Q: The target is a DUF5839 family protein from an Intestinibacillus species: MKKSANTIRACHFRKRNGQYILNPKACYCWHIPKALRRSRIKPGDLVMVRAHDHREVVLVMEVFREEFEETHRTYKPVLCKLKKNFLEKSNK

The starting nanobody, numbered sequentially, is: QVQLQESGGGLVQAGSSLRLACAATGSTSSVTIYGWYRQAPGKQRGMVAIITSSGLPFYADSVKGRFTISRDNAKNTVYLQMNSLKPEDTATYYCHARASVGRGSYVYTEQYWGQGTQVTVSS

Here is the predicted structure of the unmutated complex.
Amino acid sequence: MKKSANTIRACHFRKRNGQYILNPKACYCWHIPKALRRSRIKPGDLVMVRAHDHREVVLVMEVFREEFEETHRTYKPVLCKLKKNFLEKSNK
Amino acid sequence: QVQLQESGGGLVQAGSSLRLACAATGSTSSVTIYGWYRQAPGKQRGMVAIITSSGLPFYADSVKGRFTISRDNAKNTVYLQMNSLKPEDTATYYCHARASVGRGSYVYTEQYWGQGTQVTVSS
Repeated sequence: MKKSANTIRACHFRKRNGQYILNPKACYCWHIPKALRRSRIKPGDLVMVRAHDHREVVLVMEVFREEFEETHRTYKPVLCKLKKNFLEKSNK
Repeated sequence: QVQLQESGGGLVQAGSSLRLACAATGSTSSVTIYGWYRQAPGKQRGMVAIITSSGLPFYADSVKGRFTISRDNAKNTVYLQMNSLKPEDTATYYCHARASVGRGSYVYTEQYWGQGTQVTVSS
């Protein structure tokens, strides 16, 4: 019955004075496309996600499987896994 | 599979510093995020600071600039240096860990909590 994880819960950042600040009150779920499941996304990873009509970096807090046939939810996708120093390079 | 033990709490006056320590034992190589959370009576538990296995720290707005999270990998210990303490920092502080656990192709997250250490800041 257990299958690969297909969902993340992740938190957004706010930008303040050129610095990324984690916003733990703004955490949502995204779908992990089949093409990314072998990358083994885990808590602490930075990932690019689709948020509405734009892309955002988020911090992965949890990885799990949701059985979409039971919940009928659709989440926007994770687009790619980012390198651990992504935020350092993006700050300035 | 991960046990967390906090220490370093106490009663201090406003403006003082404290350093909390959290000793981690067990399957610690699976932990990908350590953190400190706090809870005052009648309030919800909230994030204070977290640190990823790659060493990236993140802080709540209310403590940024005053608190520093760090880890000592050789000792499997996470620290919270708390400077310029205020009465509103009064809370029970909990060490927290998120671990990446895999079986076959399935990866999931486990969470672990310490029992808490009291920090009381008097004016």

A: All structures and outcomes here are computed, with no binding measurements behind them.

Q: In the binder's CDR3, Arg98 contacts target Met61 and hydrogen-bonds to its backbone, while Tyr108 grazes target Val63. How does Arg98Leu/Tyr108Met rate for binding?

A: Very harmful, most likely: no reliable pose emerges. Leucine's side chain cannot make that hydrogen bond, though either replacement could be responsible.

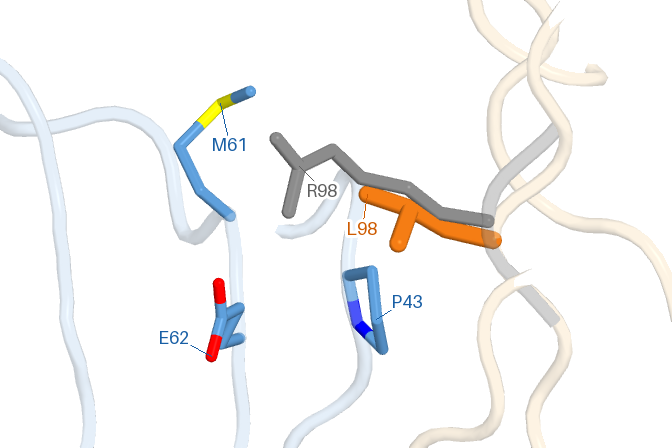
Arg98Leu beside target Pro43, Met61 and Glu62, with the old side chain gray, the new orange and the target blue. Dashes in these pictures mark polar contacts in a single prediction; only those that persist from model to model count as bonds in the text.

Q: Binder Tyr59 in CDR2 brushes target Ile21 and Leu22, and Ser100 in CDR3 rests on target Lys42. Any benefit from Tyr59Arg/Ser100Ala?

A: Yes, a predicted benefit, making this the running best. Arg59 forms a backbone hydrogen bond with target Leu22, and Ala100 still meets Lys42. The new bond needs no particular side chain, so any help from arginine may be indirect.

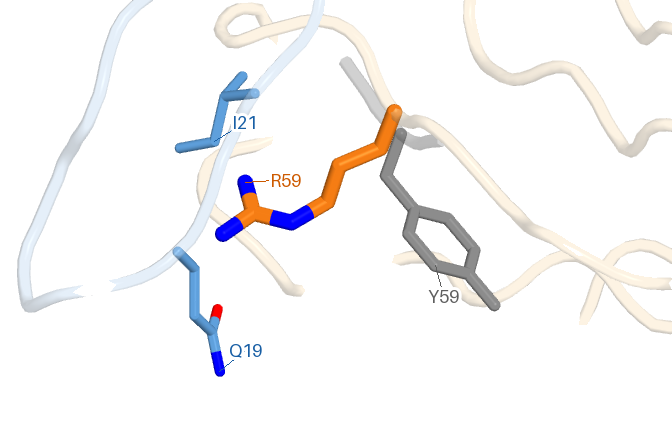
Tyr59Arg near target Gln19 and Ile21.

Q: Binder Ala99 and Gly102 lightly touch target Pro43 and Arg40, respectively. Does Ala99His/Gly102Ala make the association less stable?

A: Yes, much less stable in the prediction. Neither new residue holds a contact, and binder Thr109 loses its backbone pairing with target Val63. Added bulk may distort CDR3.

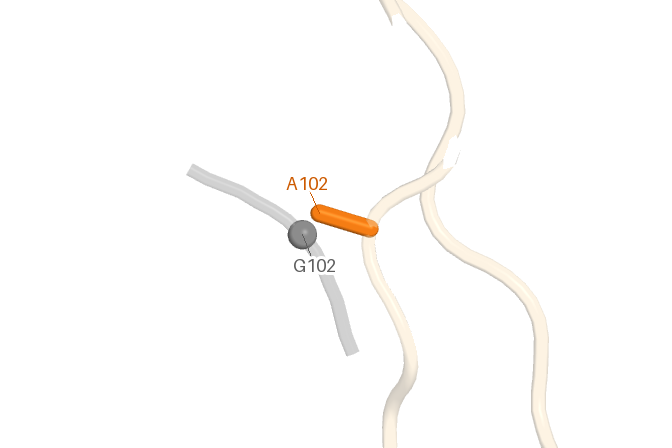
Gly102Ala, with no target residue near enough to draw.

Q: Binder Ala100 meets target Lys42, and Tyr106 lies along target Lys2, Lys3 and Ser4. Is Ala100Asp/Tyr106Asp expected to enhance or reduce affinity?

A: Expected to do neither, so the running best stays. Asp100 forms a salt bridge with target Arg40, while Asp106 touches Ser4 and hydrogen-bonds to Arg40 through its backbone. These gains may just offset the lost aromatic packing.

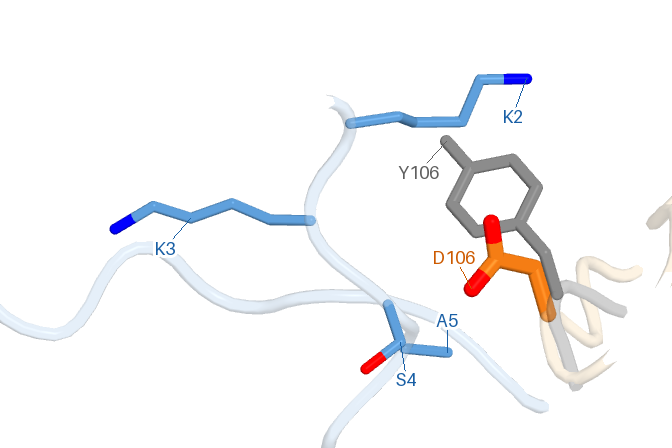
Tyr106Asp beside target Lys2, Lys3, Ser4 and Ala5.

Q: Binder Thr32 in CDR1 hydrogen-bonds to target Pro43's backbone, and Tyr108 now rests on target Ala5. Does Thr32Met/Tyr108Trp help or hurt?

A: It is predicted to hurt badly, leaving no convincing pose. Methionine lacks threonine's hydroxyl, and tryptophan may fit poorly.

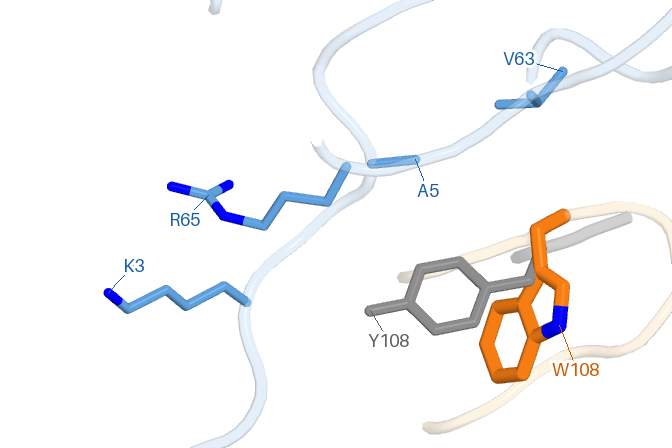
Tyr108Trp overlaid on the earlier pose, near target Lys3, Ala5, Val63 and Arg65.

Q: Binder Ser54 grazes target Lys84, and Phe58 nestles among target Phe13, Leu22, Leu59 and Leu87. Binder Thr109 touches target Pro43 and Glu62 and hydrogen-bonds to Val63's backbone. How does Ser54Asn/Phe58Leu/Thr109Val rate?

A: Very harmful, most likely, with no dependable pose. Leucine may underfill the hydrophobic patch and valine removes a hydroxyl, but the effects cannot be separated.

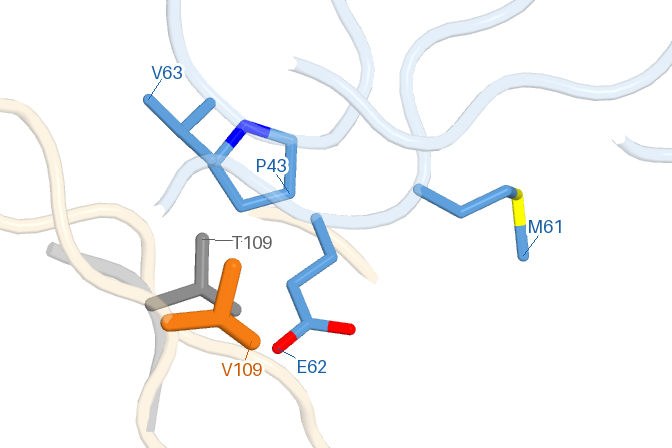
Thr109Val overlaid on the earlier pose, near target Pro43, Met61, Glu62 and Val63.

Q: With binder Phe58 on that patch and Gly102 skimming target Arg40, is there any benefit from Phe58Met/Gly102Arg?

A: None; it is a predicted liability. Met58 keeps the patch except target Leu87, and Arg102 presses against the likewise positive Arg40. Looser packing and repulsion are both plausible causes.

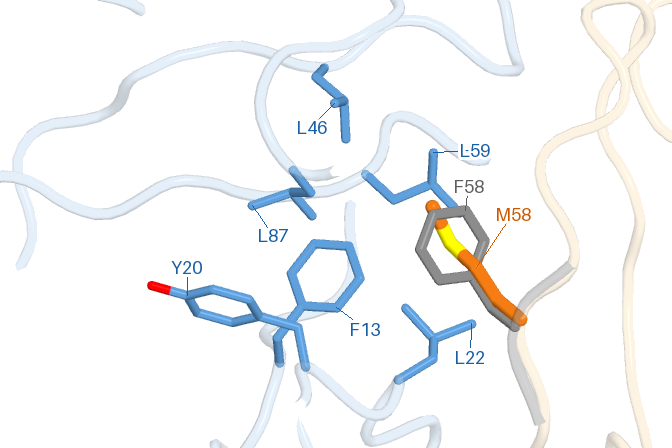
Phe58Met among target Phe13, Leu22, Leu59 and Leu87.

Q: Binder Thr32 and Arg59 hydrogen-bond to the backbones of target Pro43 and Leu22, respectively. Does Thr32Ser/Arg59Tyr destabilize the association?

A: No, predicted stability is about the same, and the running best stands. Ser32 keeps the bond, presumably through its hydroxyl. Tyr59 loses its bond, but binder Ser105 gains one to target Ala5, perhaps compensating.

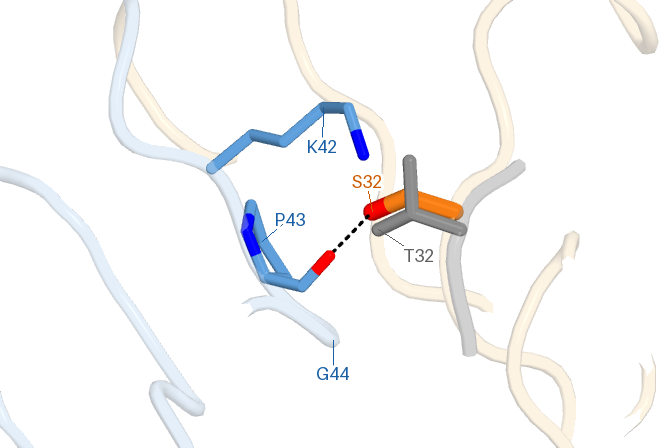
Thr32Ser beside target Lys42, Pro43 and Gly44.

Q: Binder Leu56 brushes target Lys84 and Glu88, Phe58 covers the hydrophobic patch, and Tyr108 meets target Ala5. Should Leu56His/Phe58Thr/Tyr108Met enhance or reduce affinity?

A: It is expected to reduce it sharply, and no trustworthy pose appears. Losing two aromatic rings probably costs too much packing.

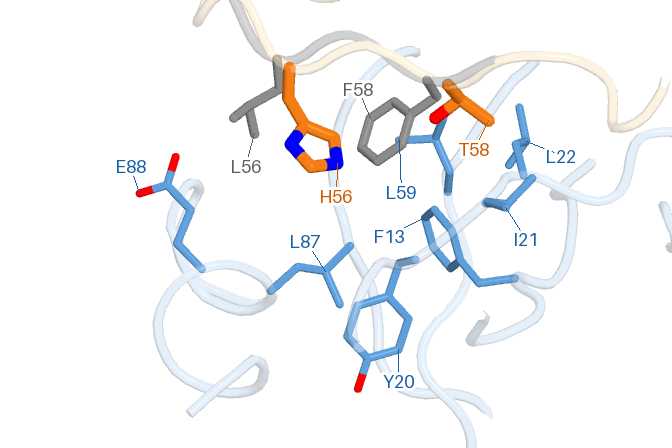
Leu56His/Phe58Thr overlaid on the earlier pose, near target Phe13, Leu22, Leu59, Leu87 and Glu88.

Q: Binder Ile50 contacts target Leu22 and Met61, Arg98 holds target Pro43 and Met61, and Gly104's backbone bonds to target Arg40. Does Ile50Phe/Arg98Gly/Gly104Asn help or hurt?

A: It hurts greatly in the prediction. The binder docks differently, with Phe50 on target Phe13 and no lasting contact from Gly98 or Asn104. Losing the grip around Met61 may explain the move.

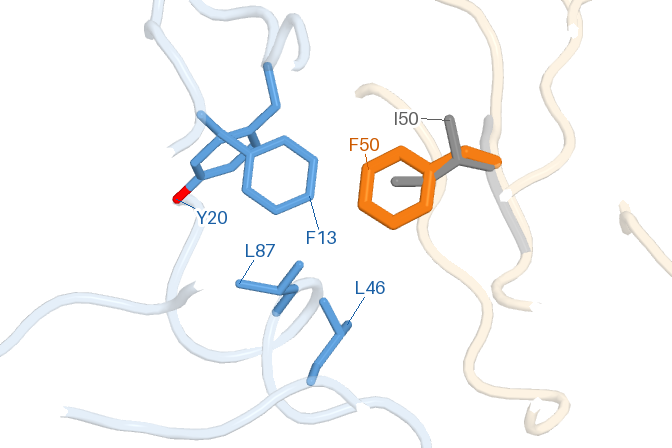
Ile50Phe near target Phe13, Tyr20, Leu46 and Leu87, with the old binder overlaid on the new pose.

Q: Binder Ser105 lightly touches target Ser4 and Arg37, and Val107 leans on target Arg40. How does Ser105Pro/Val107Leu rate?

A: Beneficial, most likely, and it becomes the running best. Pro105 lies against target Arg37 and Arg38 and makes a backbone hydrogen bond with Ala5. Leu107 reaches target Arg40 and Lys42. Proline may stiffen the loop, while leucine may suit the hydrocarbon stems of these basic residues.

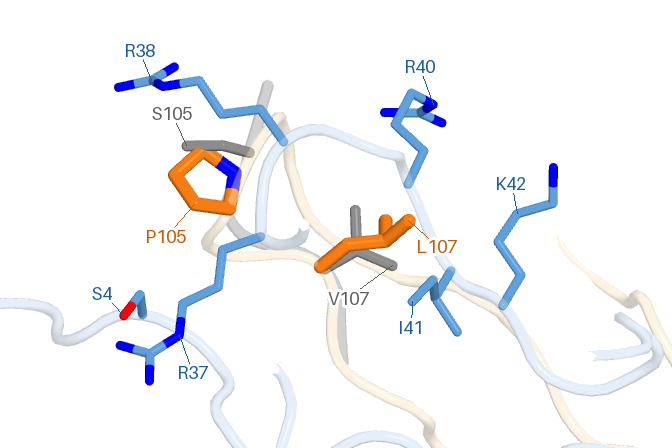
Ser105Pro/Val107Leu near target Arg37, Arg38, Arg40 and Lys42.

Q: Binder Pro57 has no regular contact, Tyr106 lies along target Lys2 to Ser4, and Gln111 grazes target Glu62. Any benefit from Pro57Ile/Tyr106Lys/Gln111Lys?

A: Yes, a predicted benefit, and all three carry forward. Lys111 forms a salt bridge with Glu62, Lys106 hydrogen-bonds to Lys2's backbone, and Ile57 remains uninvolved. The charge pair is a plausible contributor, though no variant isolates it.

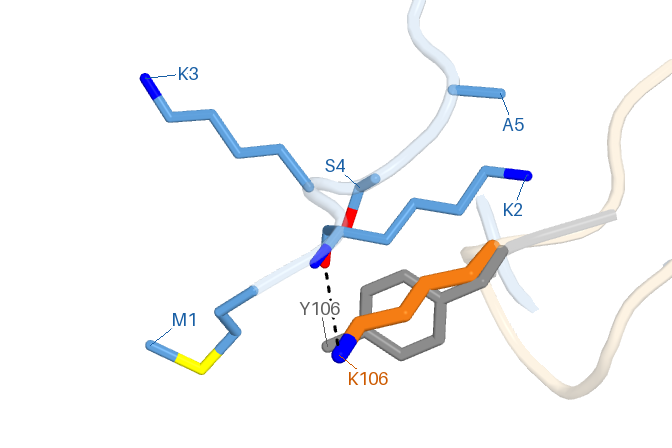
Tyr106Lys beside target Met1 through Ala5.

Q: Binder Leu56 now meets target Leu46. Binder Tyr108 contacts target Lys2, Ala5, Phe64 and Arg65 and bonds to Lys3's backbone. Does Leu56Ser/Tyr108His destabilize the association?

A: Yes, predicted stability falls steeply and the pose shifts. Ser56 only brushes target Lys84, His108 only Val63, and binder Pro105 loses its bond to target Ala5. The smaller side chains probably cannot fill these sites.

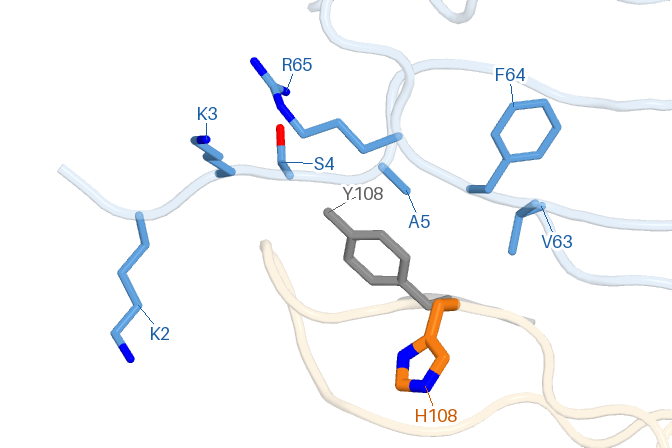
Tyr108His near target Lys2, Lys3, Ala5, Phe64 and Arg65.

Q: Binder Ser54 rests on target Lys84, and Lys106 bonds to target Lys2's backbone. Should Ser54Arg/Lys106Arg enhance or reduce affinity?

A: Expected to do neither, so the running best is unchanged. Arg106 reproduces lysine's contacts, and Arg54 adds a salt bridge with target Asp45. Its proximity to the positive Lys84 may cancel that gain.

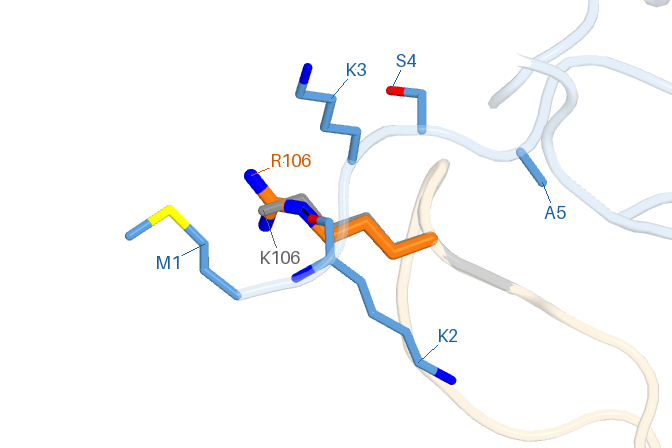
Lys106Arg beside target Met1 through Ala5.

Q: Binder Ile33 touches target Pro43, Gly44 and Met61, while Thr52 meets target Gly44 and Leu56 meets target Leu46. Does Ile33Leu/Thr52Ser/Leu56Tyr help or hurt?

A: It is predicted to hurt. Leu33 keeps its contacts, Ser52 nearly loses Gly44, and Tyr56 trades Leu46 for hydrogen bonds to the target's backbone from Lys84 to Leu87. Those bonds may not repay the lost packing.

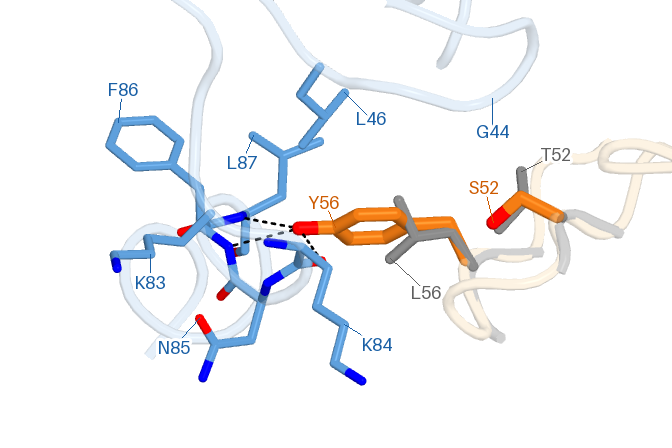
Thr52Ser/Leu56Tyr near target Gly44, Leu46 and Lys84 through Leu87.

Q: Binder Thr32 touches target Lys42 and bonds to Pro43's backbone, and Leu56 sits on target Leu46. How does Thr32Arg/Leu56Asp rate?

A: Harmful, most likely. In a different pose, Arg32 reaches target Leu59 and bonds to Met61's backbone, while Asp56 stays on Leu46. Arginine may be too long for the original site, and a charge poorly suits a leucine neighbor.

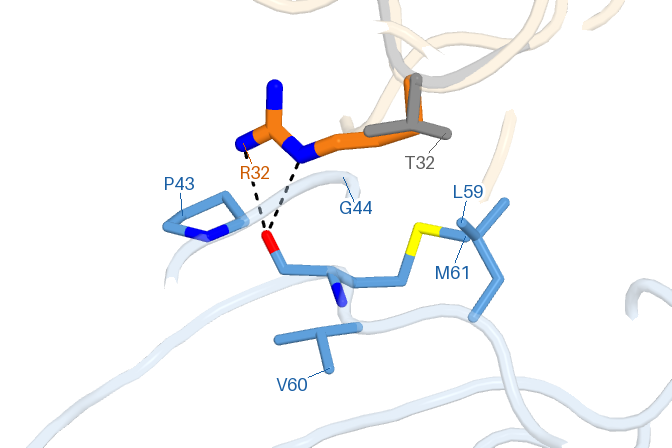
Thr32Arg near target Pro43, Leu59 and Met61, with the old binder overlaid on the new pose.

Q: Which design is best overall?

A: The one combining Pro57Ile/Tyr59Arg/Ser100Ala/Ser105Pro/Tyr106Lys/Val107Leu/Gln111Lys, predicted to bind far better than the start: QVQLQESGGGLVQAGSSLRLACAATGSTSSVTIYGWYRQAPGKQRGMVAIITSSGLIFRADSVKGRFTISRDNAKNTVYLQMNSLKPEDTATYYCHARAAVGRGPKLYTEKYWGQGTQVTVSS

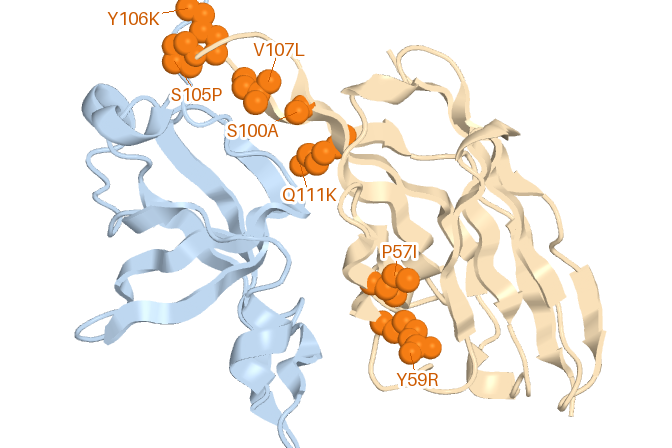
The final complex, target pale blue and binder pale orange, with changed side chains as orange spheres.

Q: What does this target want from a binder?

A: Replacements come in groups here, so individual roles are inferred. The predictions favor binder Phe58 on the target's hydrophobic patch, Tyr108 between its N-terminus and Phe64, and Leu56 against its Leu46. They favor hydrogen bonds to the target's backbone: a small hydroxyl residue at binder position 32 for Pro43, Arg98 for Met61 and Thr109 for Val63. Binder Pro105 and Leu107 suit the target's arginine-rich stretch, and Lys111 complements target Glu62, while binder position 106 appears tolerant.

The predictions argue against replacing the aromatics at binder positions 58 and 108, enlarging 32, 99 or 102, or giving up snug packing for extra polar contacts.